One arginine stood out at the chosen site on the target. It was a positive charge on a surface rich in glutamates, and four residues of the starting binder reached it: one by a salt bridge, two by hydrogen bonds and one by packing. Around it lay leucines, a proline and the chain's C-terminal end. The target was ureidoglycolate lyase from Pseudomonadota, an enzyme that splits ureidoglycolate into glyoxylate and urea. The binder was a nanobody, which met the site with all three of its variable loops (CDR1, CDR2 and CDR3) and part of its framework.

Structures and outcomes alike were computed, not measured: they are in silico predictions, with binding judged from how a model rated each interface. Numbering ran sequentially along each chain.

Target sequence: MSLVLKLETLTHEAFAPFGEVIEASEHAQQFSINEGNTQRYHDLATIDPGEDGKAIVSIFRGQPRSLPFTITMMERHPKGSQAFIPMSGHPYLVVVAPKGDAPKPSDLRLFLARGDQGVNYATGVWHHPLLGLETVVDFIVIDRHGPGDNCDVVTLNHTALIAELENCTA

Starting binder sequence: QVQLVESGGGLVQAGGSLRLSCAASRSTSIILLMGWYRQAPGKQRELVADILNGGKANYADSVKGRFTIARDNAKNTAYLQMNSLKPEDTAVYYCNAIVLGSPNLNLWGQGTQVTVSS

A model of the two together, with the target as the first chain:
Amino acid sequence: MSLVLKLETLTHEAFAPFGEVIEASEHAQQFSINEGNTQRYHDLATIDPGEDGKAIVSIFRGQPRSLPFTITMMERHPKGSQAFIPMSGHPYLVVVAPKGDAPKPSDLRLFLARGDQGVNYATGVWHHPLLGLETVVDFIVIDRHGPGDNCDVVTLNHTALIAELENCTA
Amino acid sequence: QVQLVESGGGLVQAGGSLRLSCAASRSTSIILLMGWYRQAPGKQRELVADILNGGKANYADSVKGRFTIARDNAKNTAYLQMNSLKPEDTAVYYCNAIVLGSPNLNLWGQGTQVTVSS
């Protein structure tokens, strides 16, 4: 029997153990620049390409997933951070677990991200590939290019469940 | 298709209260998240509060302790109780919802004006 994950909204406070939320929010240090024509939301995330690596930019085009969705695996990038910035304004789901030992289902957190929120996974944070809701979602991705293996994958010994839409949050 | 209709805005003295309502109409869709953003003249639209289907709420730091969001899922309606209003709260308040099973998952209302006089 799968553990049903409880949905949370994505906030910088709730996501802090896993990385940063990239969004134009009052939480960010802000500057008015360009003679007042531009508001800069400063220092939202730090990209860590790791030793002997460089940060590169890619586009990931994610196909939507049907709910209910069974989480059977988690992955991590031990050599660098990985940022995802949505391009299309569509909401999506984020599943993460703290750094360290291979996660159990009870370690998993499930977030609903608004289409104006990106995430940066800190180096070594366990995550599931991003899950689009009902539509294709494109992401700008900033992560490491460099030597060495950078994708650890584990199979969960018990699965976790993202429930059907009508039961998602209750 | 789902439409969001805001009500409850208006003019109030500083220290006063208002209650905003946002009702989603004609929907068999799941309304996963409801909330309010606000936009003052010359400013960017900013999140005020939101609430998930299950009742968990989040608030902007500037309104914590003063505003309360609540939701009646049977009526597909969210309420924003705004207490201890300040002139800085003056803005157009827009209802926002994430609605599953709809062509447009991220819906916005038309906005309702809140004006707080000093």

The arginine was target Arg114, bound by binder Asp50, Tyr37, Asn96 and Leu33. Elsewhere, binder Leu52 packed on target Leu7, Glu8 and Thr9, while Lys56 and Lys64 formed salt bridges with target Glu8 and Glu13. Each variant below was compared with the parent sequence, meaning the best design up to that point.

## Asp50Ser + Asn58Arg

Both edits fell in CDR2. Asp50 held a salt bridge with target Arg114, whereas Asn58 only grazed Thr9 and Thr11. Predicted affinity for the target after Asp50Ser + Asn58Arg was reduced, and the parent sequence was kept. In a shifted pose, Ser50 hydrogen-bonded to target Glu166 and Arg58 formed salt bridges with Glu164 and Glu166. The new charge pairs probably did not repay the loss of the one at Arg114, although the two edits were not separated.

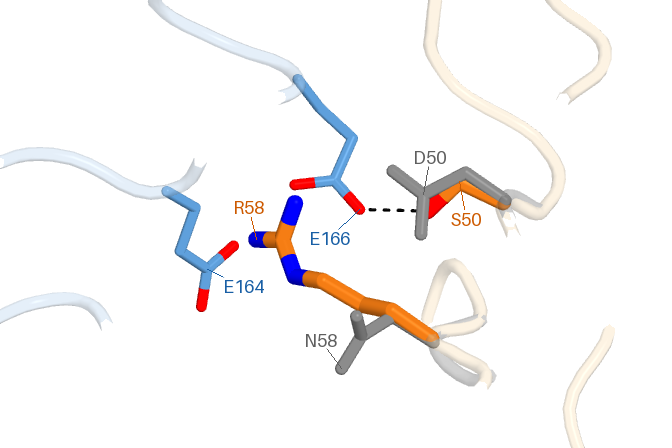
Asp50Ser + Asn58Arg beside target Glu164 and Glu166, with the old binder laid onto the new pose; old side chains are gray, new ones orange and target residues blue. Here and below, any dashes link polar atoms that lie close in one sampled model; a bond that most other predictions lack is treated as absent in the text.

## Leu52Arg + Gly54Ser

Leu52, in CDR2, packed on target Leu7, Glu8 and Thr9. Gly54, two positions on, had only slight contact with Thr169 and Ala170 at the target's C-terminal end. Following Leu52Arg + Gly54Ser, the complex with the target was predicted to be much less stable, so neither edit was carried forward. The model settled on no reliable placement, leaving no new contacts to read. A charged side chain in place of a nonpolar one beside Leu7 may have been costly.

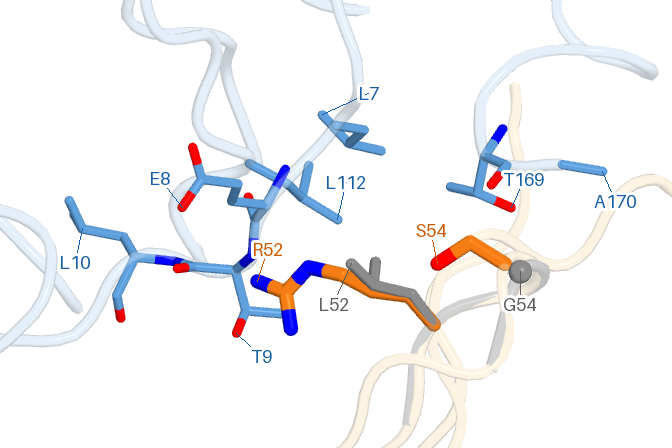
Leu52Arg + Gly54Ser laid onto the earlier design's pose, near target Leu7, Glu8, Thr9, Thr169 and Ala170.

## Leu52Met + Ser102Arg

The same Leu52 was exchanged for another nonpolar residue, together with an edit in CDR3, where Ser102 lay at the edge of target Glu134. Leu52Met + Ser102Arg was predicted to be strongly unfavorable for binding, and the parent sequence stood. Again the variant had no dependable pose. Methionine is close to leucine in size and polarity, so the contacts did not explain the scale of the loss, nor which edit caused it.

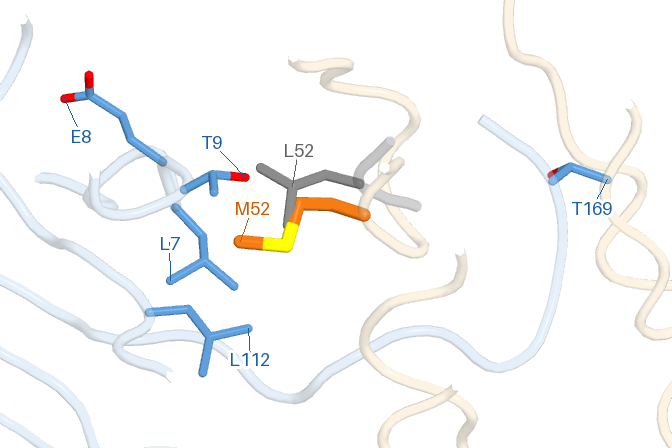
Leu52Met in CDR2, near target Leu7, Glu8, Thr9, Leu112 and Thr169.

## Ile98Tyr

Ile98, in CDR3, packed on target Pro91. Predicted affinity for the target after Ile98Tyr was greatly reduced, and isoleucine was retained. No trustworthy binding pose emerged for the tyrosine. Because this was a single edit, the loss belonged to it alone; the likeliest cause was the greater bulk of the aromatic side chain.

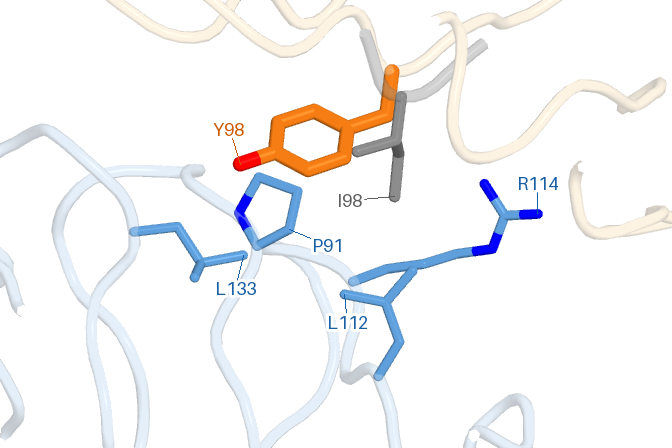
Ile98Tyr in CDR3, near target Pro91, Leu112, Arg114 and Leu133.

## Gly54Arg + Leu100Asp

Gly54 made only marginal contact with target Thr169 and Ala170. Leu100, in CDR3, packed on Glu134 and Leu165. Following Gly54Arg + Leu100Asp, the complex with the target was predicted to be far less stable, and the parent sequence did not change. The new interface could not be modelled with confidence. Asp100 would have brought a negative charge to the neighborhood of Glu134, so repulsion was a plausible contributor, but the share due to Arg54 was unknown.

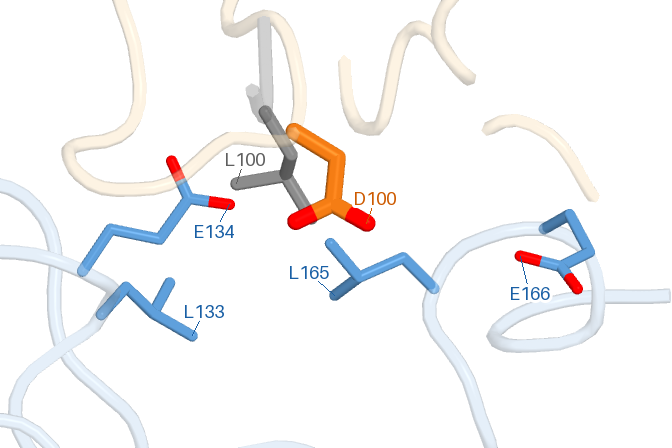
Leu100Asp laid onto the earlier design's pose, near target Leu133, Glu134, Leu165 and Glu166.

## Leu32Phe

Leu32, in CDR1, packed on two target leucines, Leu7 and Leu112. Leu32Phe was predicted to be strongly unfavorable for binding, and leucine stayed in place. The variant's position on the target was too uncertain to list contacts. Phenylalanine is also nonpolar, so its larger aromatic ring, rather than any change in polarity, was the probable difficulty.

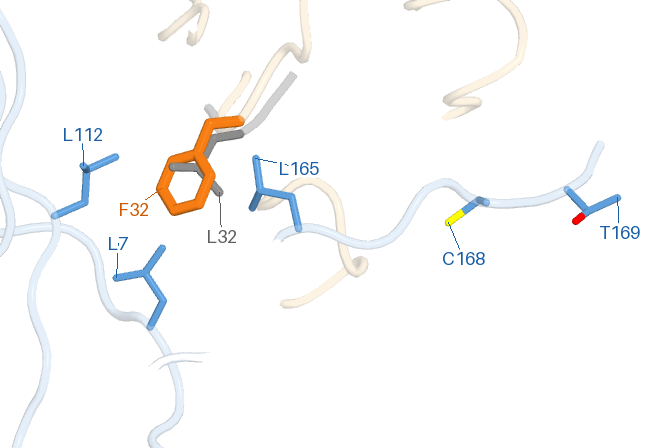
Leu32Phe in CDR1, near target Leu7, Leu112, Leu165, Cys168 and Thr169.

## Ile30Thr + Asn58Phe

Ile30, in CDR1, packed on target Leu165 and Glu166, while Asn58 in CDR2 merely brushed Thr9 and Thr11. Predicted affinity for the target after Ile30Thr + Asn58Phe was reduced, and both edits were dropped. Phe58 gained packing on Thr11, but Thr30 kept only a trace of contact with Glu166. In CDR3, Leu100 moved from Glu134 to Glu166, Leu105 lost Pro91, and the backbone hydrogen bond from Gly101 to Glu134 disappeared. Threonine, smaller and more polar, probably suited Leu165 less well than isoleucine.

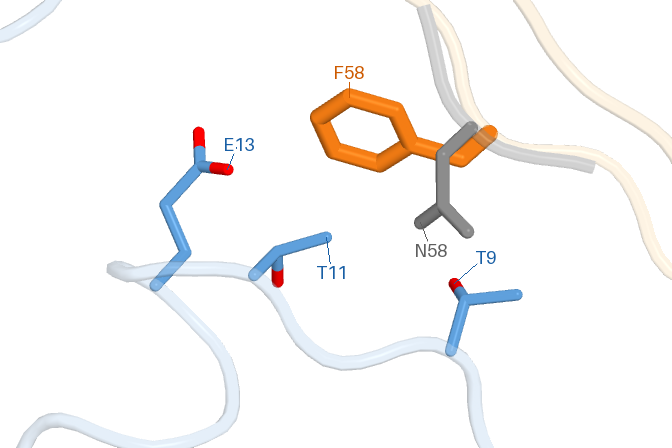
Asn58Phe in CDR2, near target Thr9, Thr11 and Glu13.

## Lys56Gln + Leu100Ile

Lys56, in CDR2, held a salt bridge with target Glu8. Leu100, in CDR3, packed on Glu134 and Leu165. Following Lys56Gln + Leu100Ile, the complex with the target was predicted to be more stable, and both edits entered the parent sequence. Gln56 still packed on Glu8, and Ile100 added Leu133 to its predecessor's contacts. Yet the salt bridge was gone, as were the packing of Tyr37 and the hydrogen bond of Asn96 at Arg114. The contacts therefore did not clearly explain the gain, and neither edit could be credited alone.

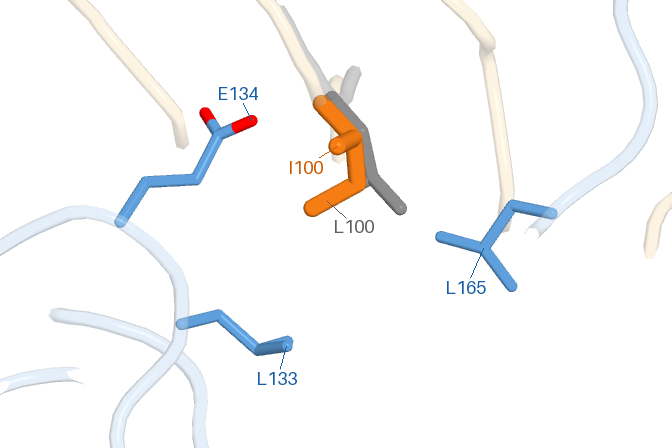
Leu100Ile in CDR3, near target Leu133, Glu134 and Leu165.

## Ile98Thr + Gly101His

Both edits lay in CDR3. Ile98 now packed on target Pro91 and Arg114, and Gly101 gave a backbone hydrogen bond to Glu134. Ile98Thr + Gly101His was predicted to be neutral for binding, and the parent sequence was left as it was. Thr98 kept Pro91 but lost Arg114, whereas His101 kept the backbone bond and added a side-chain hydrogen bond to Glu134. The smaller residue's lost packing may have offset the added polar contact.

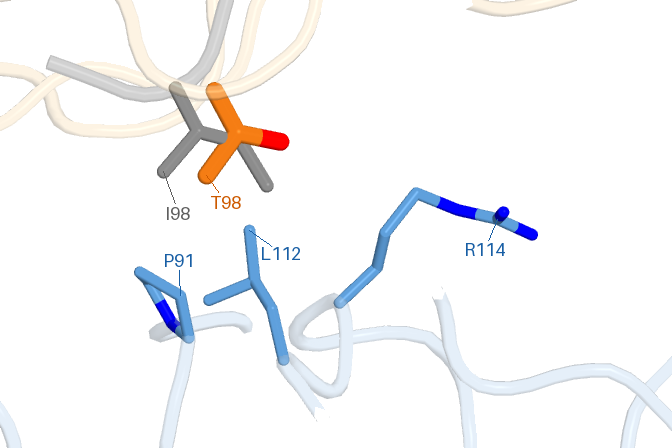
Ile98Thr in CDR3, near target Pro91, Leu112 and Arg114.

## Leu33Val + Gln56Trp

In the parent sequence, Leu33 of CDR1 packed on target Leu112, and Gln56 of CDR2 packed on Glu8. Predicted affinity for the target after Leu33Val + Gln56Trp was greatly reduced, so Leu33 and Gln56 were retained. The model could not place this variant convincingly. Tryptophan is much larger than glutamine, and its bulk may have been hard to fit, but the valine edit was not tested separately.

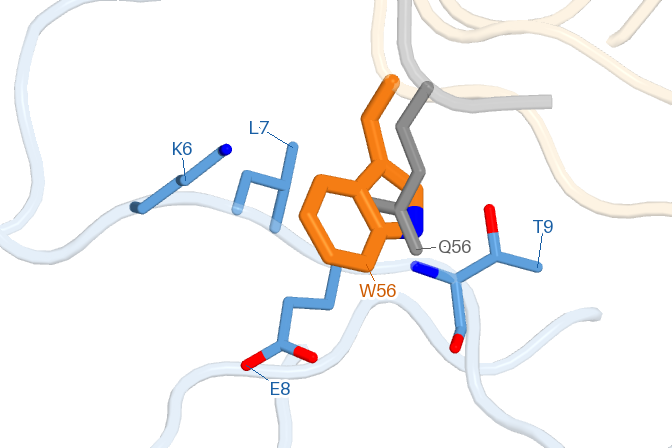
Gln56Trp in CDR2, near target Lys6, Leu7, Glu8 and Thr9.

## Leu105Gly

Leu105, near the end of CDR3, packed on target Pro91 and Glu134. Following Leu105Gly, the complex with the target was predicted to be less stable, and leucine was kept. Gly105 had no lasting contact with the target. With no side chain to pack, the glycine probably gave up the nonpolar contact at Pro91.

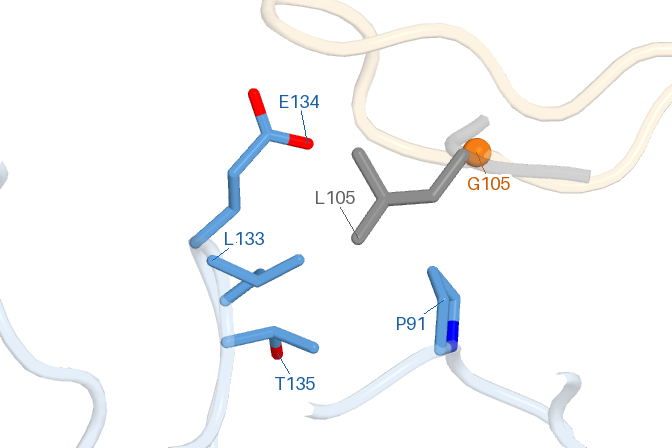
Leu105Gly in CDR3, near target Pro91, Leu133, Glu134 and Thr135.

## Gly101Arg

Gly101 touched target Glu134 through a backbone hydrogen bond alone. Gly101Arg was predicted to be favorable for binding, and Arg101 joined the parent sequence. The backbone bond survived, and the new side chain formed a salt bridge with Glu164, although Ile100 lost its packing on Leu165. As a single edit, it pointed to the added pairing of opposite charges as the likely source of the gain.

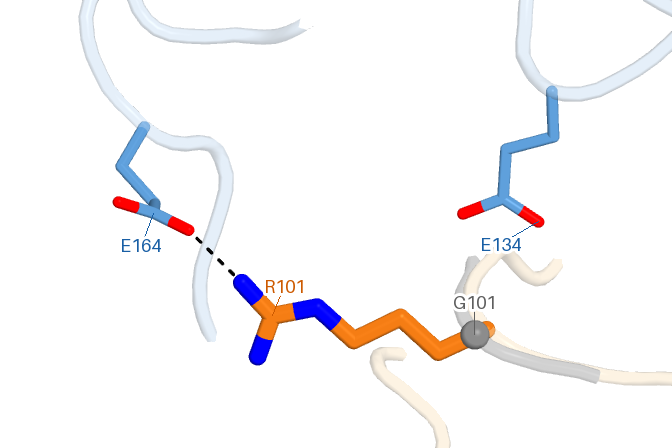
Gly101Arg in CDR3, near target Glu134 and Glu164.

## Leu32Lys + Leu52Trp

Leu32, in CDR1, now packed on target Leu112 and Leu165; Leu52, in CDR2, still covered Leu7, Glu8 and Thr9. Predicted affinity for the target after Leu32Lys + Leu52Trp was greatly reduced, and both leucines remained. No firm pose was obtained. Lysine's charge was a poor match for two leucines, and tryptophan's size may have added to the problem, but the pair could not be untangled.

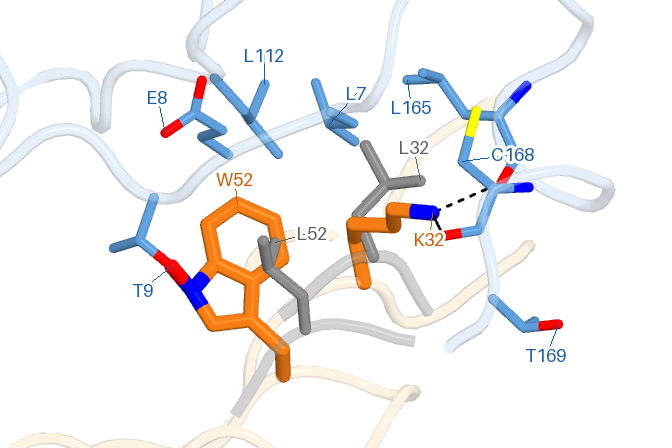
Leu32Lys + Leu52Trp, near target Leu7, Glu8, Thr9, Leu112 and Leu165.

## Ile100Leu + Leu105Tyr

Both edits were in CDR3. Ile100 packed on target Glu134, and Leu105 on Pro91. Following Ile100Leu + Leu105Tyr, the complex with the target was predicted to be more stable, and both edits were adopted. Leu100 packed on Leu133 as well as Glu134. Tyr105 kept Pro91 while packing on and hydrogen-bonding to His90. Leu33 lost Leu112, and Asp61 no longer sat close to the like-charged Glu26. Tyrosine's aromatic, polar side chain plausibly helped at His90, but the leucine may have shared in the gain.

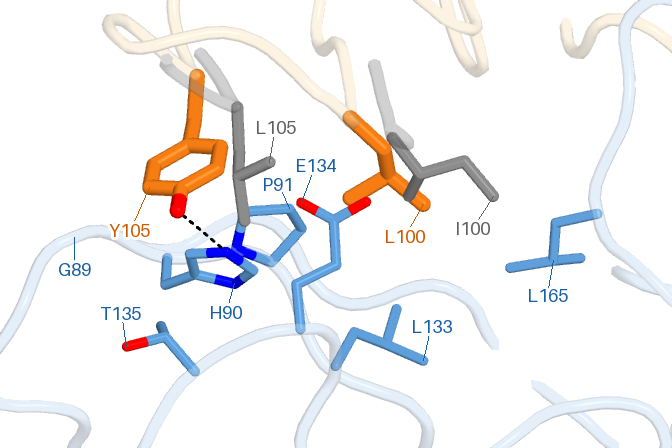
Ile100Leu + Leu105Tyr in CDR3, near target His90, Pro91, Leu133 and Glu134.

## Arg101Ile

Arg101 joined a backbone hydrogen bond to target Glu134 with a side-chain salt bridge to Glu164. Arg101Ile was predicted to be strongly unfavorable for binding, and arginine was retained. Ile101 had only faint contact with Glu134, and both earlier interactions vanished. Contacts from Ile30 to Leu165, Ile31 to Asn167 and Asn73 to Cys168 were lost as well. An uncharged, nonpolar side chain could not pair with Glu164, which probably accounted for part of the decline.

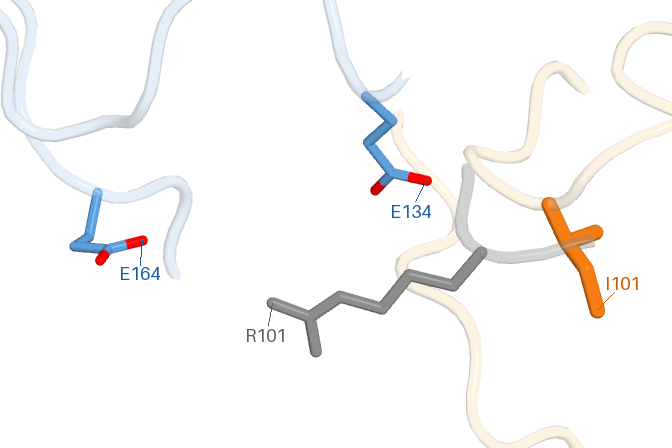
Arg101Ile in CDR3, near target Glu134 and Glu164.

## Ser29Thr + Asp50Phe

Ser29, in CDR1, had minimal contact with target Asn167. Asp50, no longer paired with Arg114, did little more than graze Thr9. Predicted affinity for the target after Ser29Thr + Asp50Phe was greatly reduced, and the parent sequence was unchanged. Phe50 packed on Thr9, but Thr29 held no steady contact, Ile30 lost Leu165 and Leu100 lost Leu133. Asp61 returned to the like-charged Glu26, with a backbone hydrogen bond to it. The large ring at position 50 may have disturbed the surrounding fit.

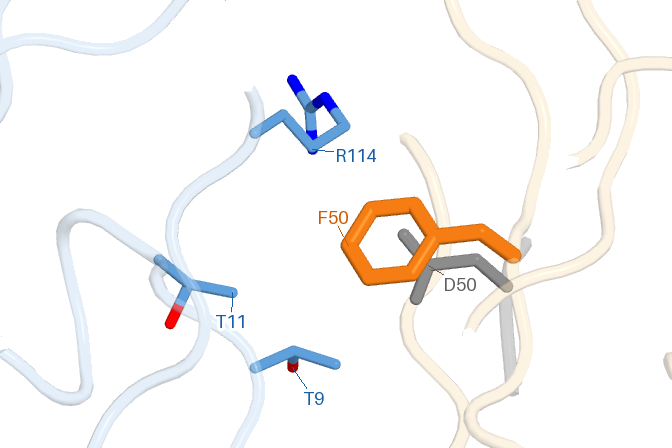
Asp50Phe in CDR2, near target Thr9, Thr11 and Arg114.

## Leu32Thr + Leu33Ile

These neighbors in CDR1 contacted different target residues: Leu32 packed on Leu112 and Leu165, Leu33 on Arg114. Following Leu32Thr + Leu33Ile, the complex with the target was predicted to be less stable, and the leucines were kept. Thr32 retained Leu112 but lost Leu165, while Ile33 exchanged Arg114 for Leu112. Threonine's smaller, more polar side chain was probably a weaker partner for the two leucines, though the effect of Ile33 was not isolated.

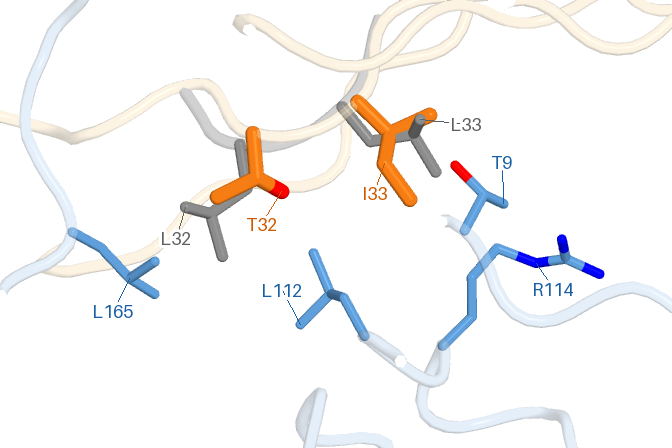
Leu32Thr + Leu33Ile in CDR1, near target Thr9, Leu112, Arg114 and Leu165.

## Leu52Gln

Leu52 continued to pack on target Leu7, Glu8 and Thr9. Leu52Gln was predicted to be strongly unfavorable for binding, and Leu52 stayed. The variant yielded no reliable pose. Here the edit stood alone, so the loss was its own; a polar amide was probably a poor replacement for a nonpolar side chain beside Leu7.

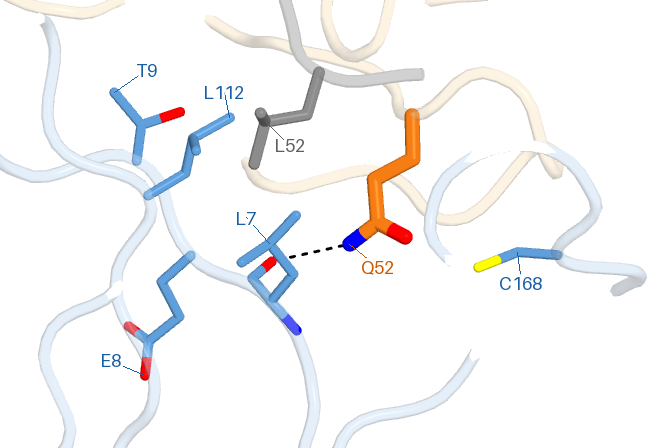
Leu52Gln in CDR2, near target Leu7, Glu8, Thr9, Leu112 and Cys168.

## The final design

The best design overall was the Ile100Leu + Leu105Tyr variant, predicted to bind far better than the starting binder. It differed from the start by Lys56Gln, Gly101Arg and Leu105Tyr; position 100 had returned to leucine.

Final binder sequence: QVQLVESGGGLVQAGGSLRLSCAASRSTSIILLMGWYRQAPGKQRELVADILNGGQANYADSVKGRFTIARDNAKNTAYLQMNSLKPEDTAVYYCNAIVLRSPNYNLWGQGTQVTVSS

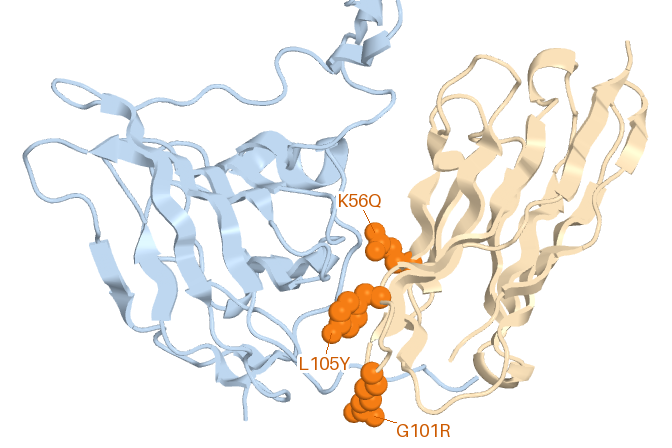
The whole final complex, with the target pale blue, the binder pale orange and the side chains that differ from the start as orange spheres.

## What this target wants from a binder

The predictions favored a nonpolar core flanked by well-placed charge. Leucine at binder position 52, against target Leu7, Glu8 and Thr9, was the most consistent requirement: arginine, methionine, tryptophan and glutamine all came with large losses, though only glutamine was tested alone. Leucine was also favored at position 32, facing Leu112 and Leu165. Phenylalanine failed there by itself, and lysine and threonine failed in pairs.

In CDR3, position 101 favored arginine, which could pair with Glu164; isoleucine was strongly disfavored, and histidine was neutral alongside a second edit. Position 105 needed a side chain that could pack on Pro91. Glycine was worse than leucine, and tyrosine, which also reached His90, appeared in an improved pair. Position 100 accepted leucine or isoleucine near Leu133 and Glu134, while aspartate there accompanied a large loss. At position 98, tyrosine was best avoided, but threonine was tolerated in a neutral pair.

Evidence elsewhere was less certain. Glutamine at position 56 came with a gain and tryptophan with a large loss, both in pairs. Replacing Asp50 accompanied losses twice, even after its salt bridge with Arg114 had gone. Overall, the predictions favored keeping the leucine contacts, placing positive charge near Glu164, and avoiding bulk or polarity where a leucine already fitted.